Interviewer: The target is ribosome-binding factor A from Bacillota: MEFSRLARISEELKREISDIIRNELKDPRVPMMTSVTKVEITNDLKYAKVYVSVLGDEDTVKNAFDGLNSAAGFVRKEVGSRIRLRYTPQIIFVRDTSIEYGAHISKLLHDINTNKPEHEEQ

The starting minibinder is: DDLEEASRVLEILTEEWRESGDLLSFHGQAVELFNKYKDNPDVQKAVLDVAKEVALEDDRRRNQ

Folding the sequences together gives this model.
């Protein structure tokens, strides 16, 4: 059983689960800017950890995960209809805080302050 | 002023998304900007408003 097979399944799951959350999940607790960043599956294919990032304050994120967790069975069912696996893994949603964009944002803020026009009129 | 600066950053991020189509990158950068201004509700609201508009436009493009 090869790492490349698990990697392909993980990427298929990421694509399909992303689409399901975006287009099929109608829970108002889940904001439009909700993204699947990574999927990790176990070697026996019984569990898929689905890492999700949600734009919002702490209450928004908490409510979003309440909605995602309540929909885990629906998402699993949709995955089973879209991907031909011998066994459809159980879906576990996990908060993802690992995306690092801080350097880019800090650079943009710095560039804007450094490159501001110097004139005060006009 | 923080709102003007954040609005300029949001314009840049939106243009980057328009060129790349990479919504995941826009999302992550919006989250970072949102958290950087946790003590400024006006900036946080601006981030949420822009992110909603980007998500709606992205969804419309995907449905073409």
């Amino acid at each position: 059983m090869e790492f490349s097979r698990l990697a392909r399944i993980s990427e298929e799951l990421k694509r399909e689960i992303s689409d399901i959350i975006r287009n099929e999940l109608k829970d108002p607790r889940v904001p439009m800017m909700t993204s699947v960043t990574k999927v990790e599956i176990t070697n026996d294919l019984k569990y898929a950890k689905v890492y999700v990032s949600v734009l919002g304050d702490e209450d928004t994120v908490k409510n979003a995960f309440d909605g995602l967790n309540s929909a885990a069975g629906f998402v699993r069912k949709e995955v089973g209809s879209r991907i031909r696996l011998r066994y459809t893994p159980q879906i576990i949603f996990v908060r993802d805080t690992s995306i690092e964009y801080g350097a880019h944002i800090s650079k943009l803020l710095h560039d804007i302050n450094t490159n501001k026009p110097e004139h005060e009129e006009q | 002023d923080d709102l003007e600066e954040a609005s300029r950053v949001l314009e840049i991020l939106t243009e980057e998304w328009r060129e790349s189509g990479d919504l995941l990158s826009f999302h992550g950068q919006a989250v970072e900007l949102f958290n950087k201004y946790k003590d400024n509700p006006d900036v946080q609201k601006a981030v949420l408003d822009v992110a909603k508009e980007v998500a709606l436009e992205d969804d419309r493009r995907r449905n073409q």

Designer: All structures and binding outcomes here are computed predictions, not measurements.

Interviewer: The first round makes L23V, H27S and G28R. Binder Leu23 touches target Met33, and binder Gly28 grazes Ile99 and Tyr101. Binder His27 lies against target Met33, Thr34 and Val54 and hydrogen-bonds to Ser35 and Ser53. Is the interaction likely to be reinforced?

Designer: No, likely much undermined. Val23 meets target Arg22, Ser27 keeps only target Met33 and Ser35, and Arg28 approaches target Lys14. Lost packing and charge repulsion may both contribute.

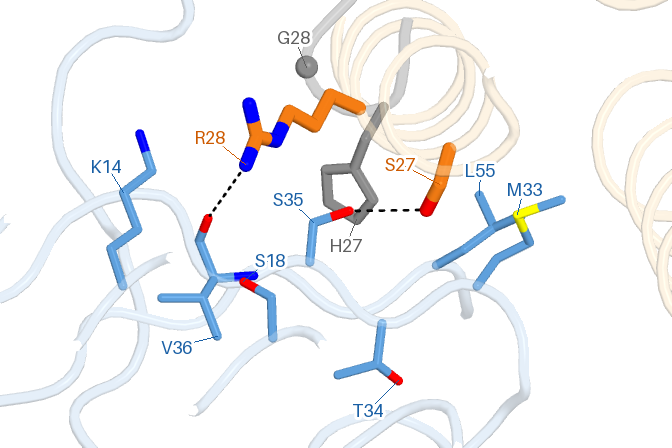
H27S and G28R near target Lys14, Met33 and Ser35, with old side chains gray, new ones orange and target residues blue. Throughout, dashed lines are the polar contacts of just the one model drawn; the description keeps to bonds found in a majority of the models.

Interviewer: Binder Leu13 rests on target Ile105 and Leu108, and binder Ala51 on Met33. Should the L13T, A51M variant bind worse than the incumbent, our best design so far?

Designer: Yes, far worse in prediction. It has no reliable pose, so contacts cannot explain why.

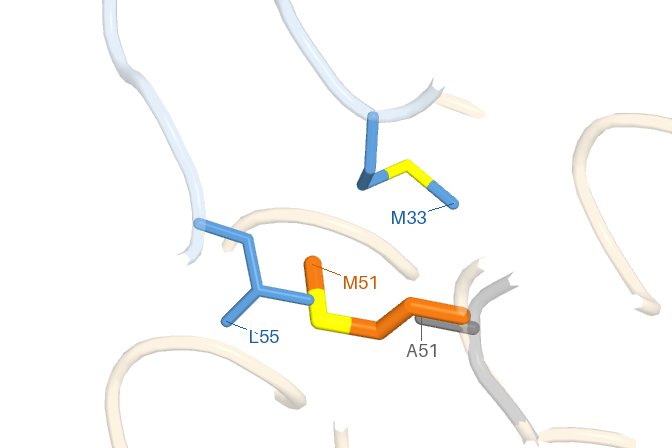
A51M overlaid on the earlier design's pose, beside target Met33 and Leu55.

Interviewer: Binder Glu16 and Gln29 both hydrogen-bond to target His104, and Gln29 also touches target Tyr101. Do E16S and Q29W make a better binder?

Designer: No, predicted binding is about the same, so the incumbent stays. Ser16 has no stable contact, while Trp29 spreads over target Tyr101, Gly102, His104, Ile105 and Leu108. Broader packing may offset the lost hydrogen bonds.

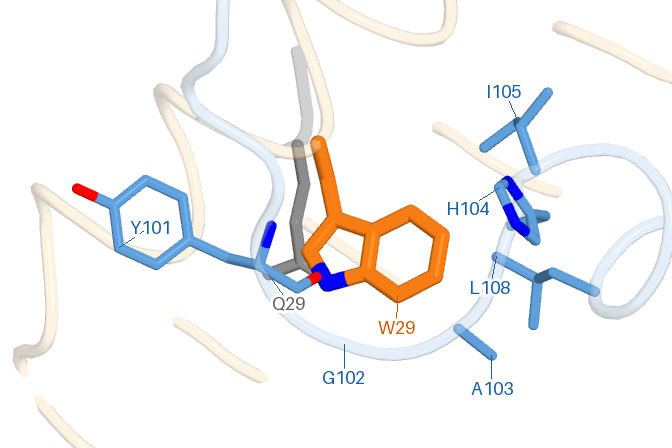
Q29W beside target Tyr101, His104, Ile105 and Leu108.

Interviewer: H27F replaces the histidine bonded to target Ser35 and Ser53, and R62Y removes a positive charge near target Arg22. Are they likely to reinforce the interaction?

Designer: No, they likely weaken it greatly, and the binder's placement becomes uncertain. Phenylalanine cannot make histidine's side-chain hydrogen bonds, a plausible cause, though neither change is isolated.

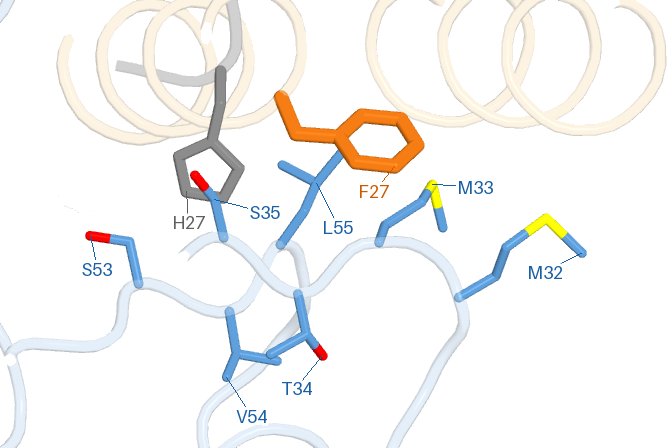
H27F among target Met33, Ser35, Ser53 and Leu55.

Interviewer: Binder Glu32 touches target Tyr101 and Gly102, while binder Val47 and Leu56 touch Leu55 and Met32 respectively. Should E32S, V47W and L56K together bind worse than the incumbent?

Designer: Yes, much worse is expected. No dependable pose emerges, so crowding by the bulky tryptophan is only a guess.

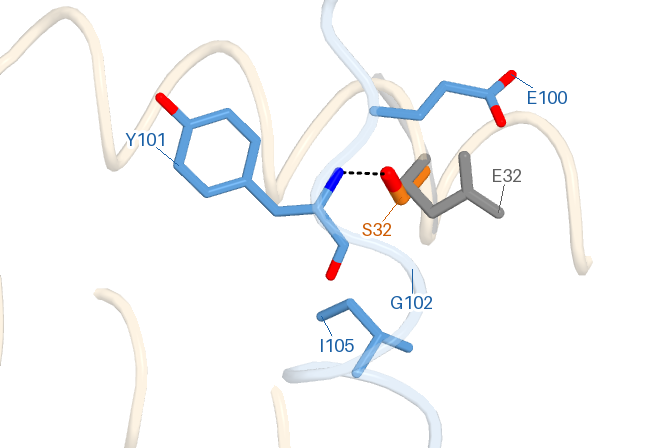
E32S beside target Glu100, Tyr101, Gly102 and Ile105.

Interviewer: Binder Phe26 contacts target Met33, binder Phe34 covers Leu55, Gly56 and Asp57, and binder Arg62 sits near Arg22. Do F26I, F34H and R62K improve the binder?

Designer: No, it is predicted to be far worse and cannot be placed confidently. Losing two phenylalanines might cost hydrophobic packing.

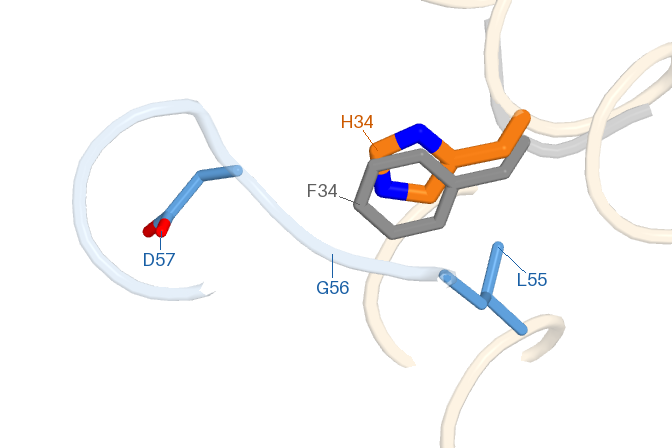
F34H beside target Leu55, Gly56 and Asp57.

Interviewer: E32Y alone replaces the second-helix glutamate lying against target Tyr101 and Gly102. Is the interaction likely to be reinforced?

Designer: Yes, likely reinforced, and this becomes the incumbent. Tyr32 keeps those neighbours and adds target Glu100 and Ile105. An aromatic ring probably covers this partly hydrophobic surface better than a carboxylate does.

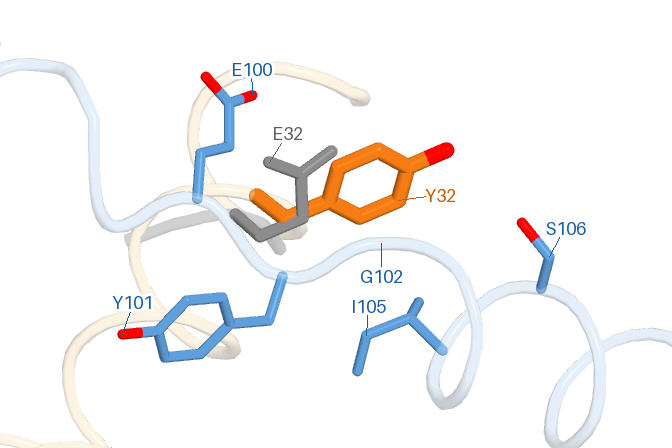
E32Y with target Glu100, Tyr101, Gly102 and Ile105.

Interviewer: Binder Leu24 only grazes the target around Thr37. Binder Leu48 touches target Leu55, and binder Ala55 touches Met32 and Met33. Should the L24E, L48I, A55W variant bind worse?

Designer: No, it should bind better, and all three carry forward. Glu24 forms a salt bridge with target Lys14, and Ile48 reaches target Met33 as well as Leu55. Trp55 lies on both methionines and hydrogen-bonds to the backbone of target Met32. Charge pairing and fuller coverage of this nonpolar loop may both help.

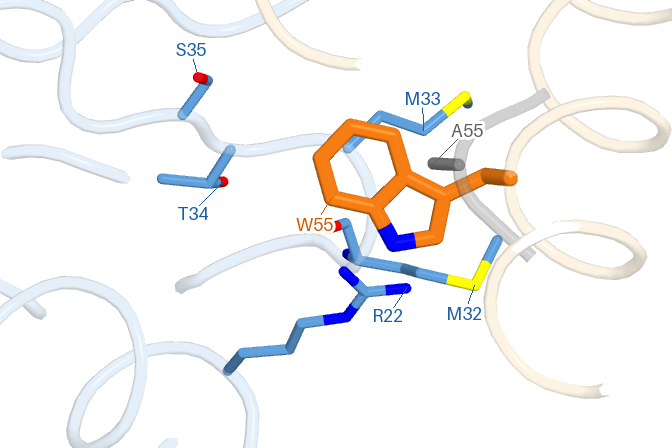
A55W beside target Arg22 and Met32 through Ser35.

Interviewer: Binder Asp2 has no lasting target contact, and binder Leu56 touches target Met32. Do D2E and L56E make a better binder?

Designer: Yes, in prediction they do, and both join the incumbent. Glu2 still has no steady partner, Glu56 still touches Met32, and binder Trp55 gains target Ser35. These small differences don't clearly explain the gain.

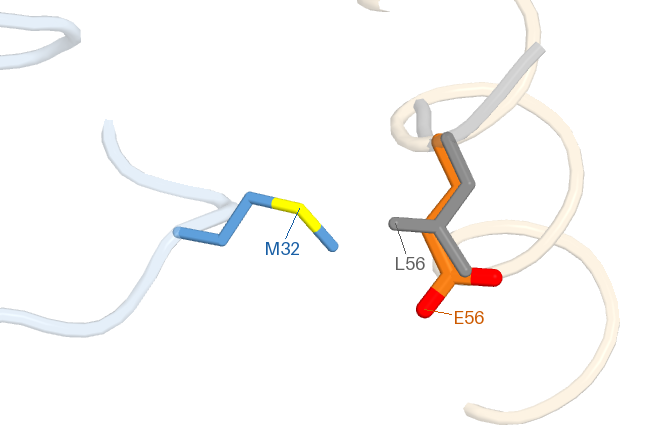
L56E beside target Met32.

Interviewer: Next come V9N, Q29E and W55I. Binder Val9 touches target Leu108 and Leu109, and binder Gln29 touches Tyr101, His104 and Ile105. Binder Trp55 now covers target Arg22 and Met32 through Ser35, with its backbone hydrogen-bonded to Arg22. Is reinforcement likely?

Designer: No, binding is likely severely undermined. Asn9 touches only target Ile105, Glu29 keeps its neighbours, and Ile55 retains just the methionines. Binder His27 also loses its bonds to target Ser53. Reduced packing at two sites is a plausible cause.

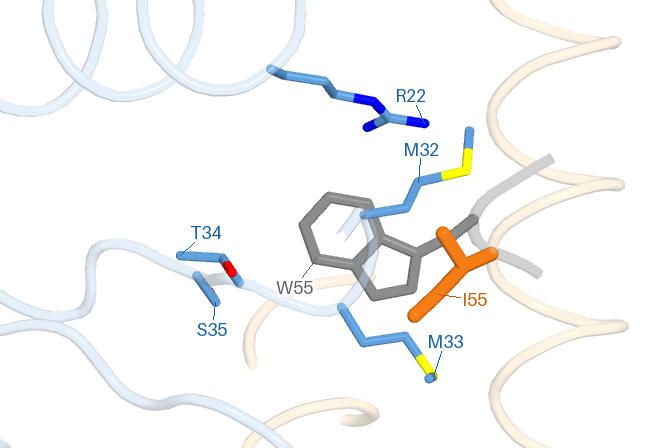
W55I near target Arg22 and Met32 through Ser35.

Interviewer: R8E changes a residue resting on target Ile112, and W55L replaces that same tryptophan on the methionine loop. Should this variant bind worse than the incumbent?

Designer: Yes, it should be far worse. Glu8 still touches Ile112, but the new leucine reaches only target Met33, and binder Glu56 loses Met32. Leucine may be too small, although the charge reversal could also matter.

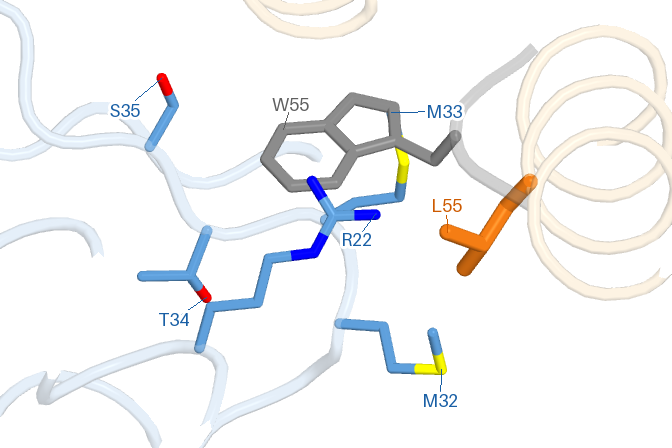
W55L with target Arg22 and Met32 through Ser35.

Interviewer: Binder Val31 sits against target Leu55, and binder Lys36 against Leu109. Do V31E and K36R make a better binder?

Designer: No, a far worse one by prediction. Arg36 keeps target Leu109, but Glu31 leaves target Leu55 to hydrogen-bond with Ser53, and binder Trp55 loses its bond to Arg22. One hydrogen bond probably cannot repay putting a charge in a nonpolar spot.

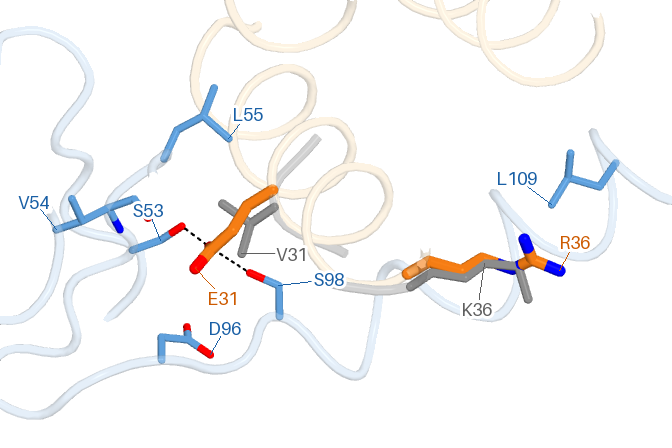
V31E and K36R with target Ser53, Leu55 and Leu109.

Interviewer: E24L restores leucine in place of the glutamate paired with target Lys14. Is that likely to reinforce the interaction?

Designer: No, it likely undermines it. Leu24 touches target Thr37, but the salt bridge is gone. This lone change supports Glu24 contributing to the earlier gain, probably through that charge pair.

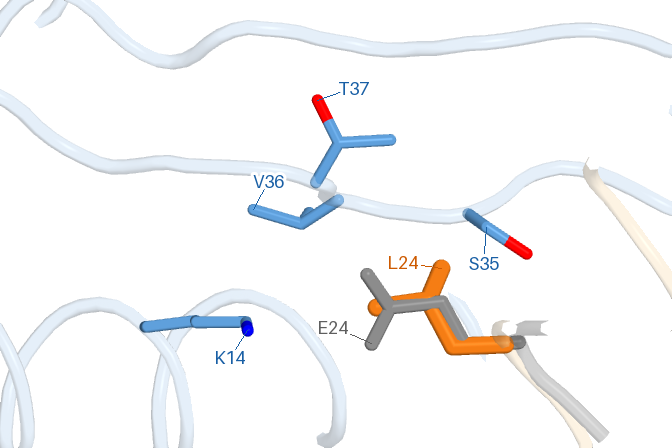
E24L near target Lys14 and Thr37.

Interviewer: Binder Ser25 just brushes target Tyr101. Should the S25T variant bind worse?

Designer: No, it should bind about the same, and the incumbent stays. Thr25 also just brushes Tyr101, so its extra methyl group seems to add little.

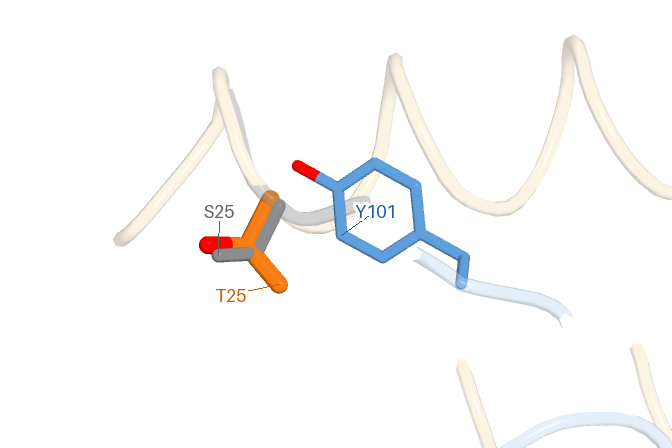
S25T beside target Tyr101.

Interviewer: Binder His27 now nestles among target Met33, Ser35, Val54 and Leu55, bonding to Ser53's side chain and backbone. Binder Gln29 still meets target Tyr101, His104 and Ile105. Do H27E and Q29H improve the binder?

Designer: No, predicted binding falls sharply. His29 keeps the same neighbours, but Glu27 makes only a hydrogen bond to target Ser35. As with serine and phenylalanine, the likely problem is losing histidine's combination of a ring and hydrogen bonding.

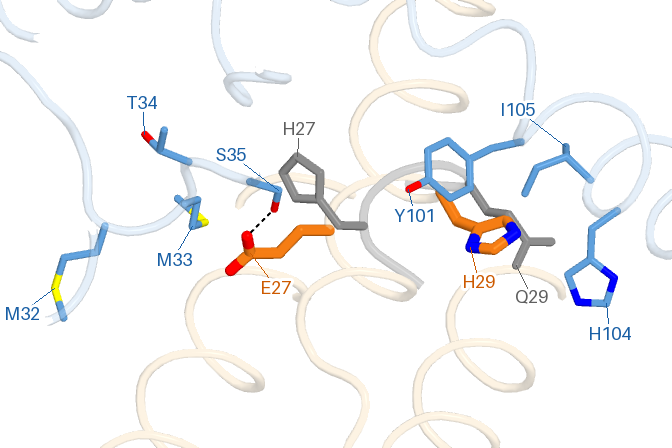
H27E and Q29H with target Met33, Ser35, Tyr101 and His104.

Interviewer: Binder Val43 has no steady target contact, binder Ile48 touches target Met33 and Leu55, and binder Trp55 spans Arg22 and Met32 through Ser35. Are V43A, I48L and W55M likely to reinforce the interaction?

Designer: No, they likely undermine it badly. Ala43 gains no contact, Leu48 loses target Met33, and Met55 holds only the target methionines. Binder His27 again loses its Ser53 bonds. A flexible chain probably cannot replace the broad indole ring, though the other changes may contribute.

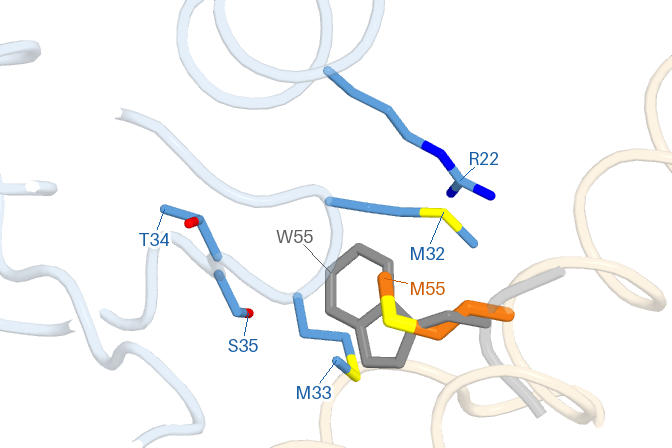
W55M beside target Arg22 and Met32 through Ser35.

Interviewer: Which design is best overall?

Designer: The incumbent from round nine, carrying D2E, L24E, E32Y, L48I, A55W and L56E. It has a confidently modelled interface and is predicted to bind far better than the start: DELEEASRVLEILTEEWRESGDLESFHGQAVYLFNKYKDNPDVQKAVIDVAKEVWEEDDRRRNQ

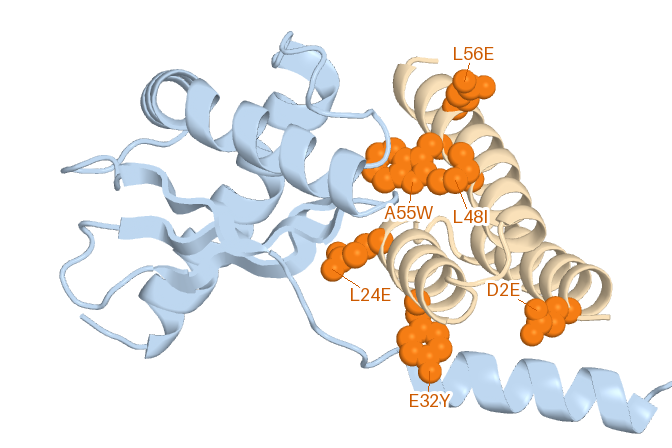
The final complex, with the target pale blue, the binder pale orange and side chains that differ from the start as orange spheres.

Interviewer: What does this target want from a binder?

Designer: On the binder's second helix, the predictions favor tyrosine at 32 against target Gly102 and Ile105, and glutamate at 24 facing target Lys14. Lone changes support both. They also favor histidine at binder position 27, bonded to target Ser53, and tryptophan at binder position 55, across the Met32 and Met33 loop. Every replacement of these two fares far worse, though always alongside other changes.

Around them, nonpolar binder Val31, Phe34, Val47 and Ile48 surround target Leu55. Binder Val9, Ile12 and Leu13 cover the target helix bearing Ile105, Leu108 and Leu109, while binder Asp58 and Asp59 pair with target Arg22. The predictions argue against replacing binder His27, shrinking Trp55, removing Glu24's charge, or putting polar side chains into those hydrophobic patches.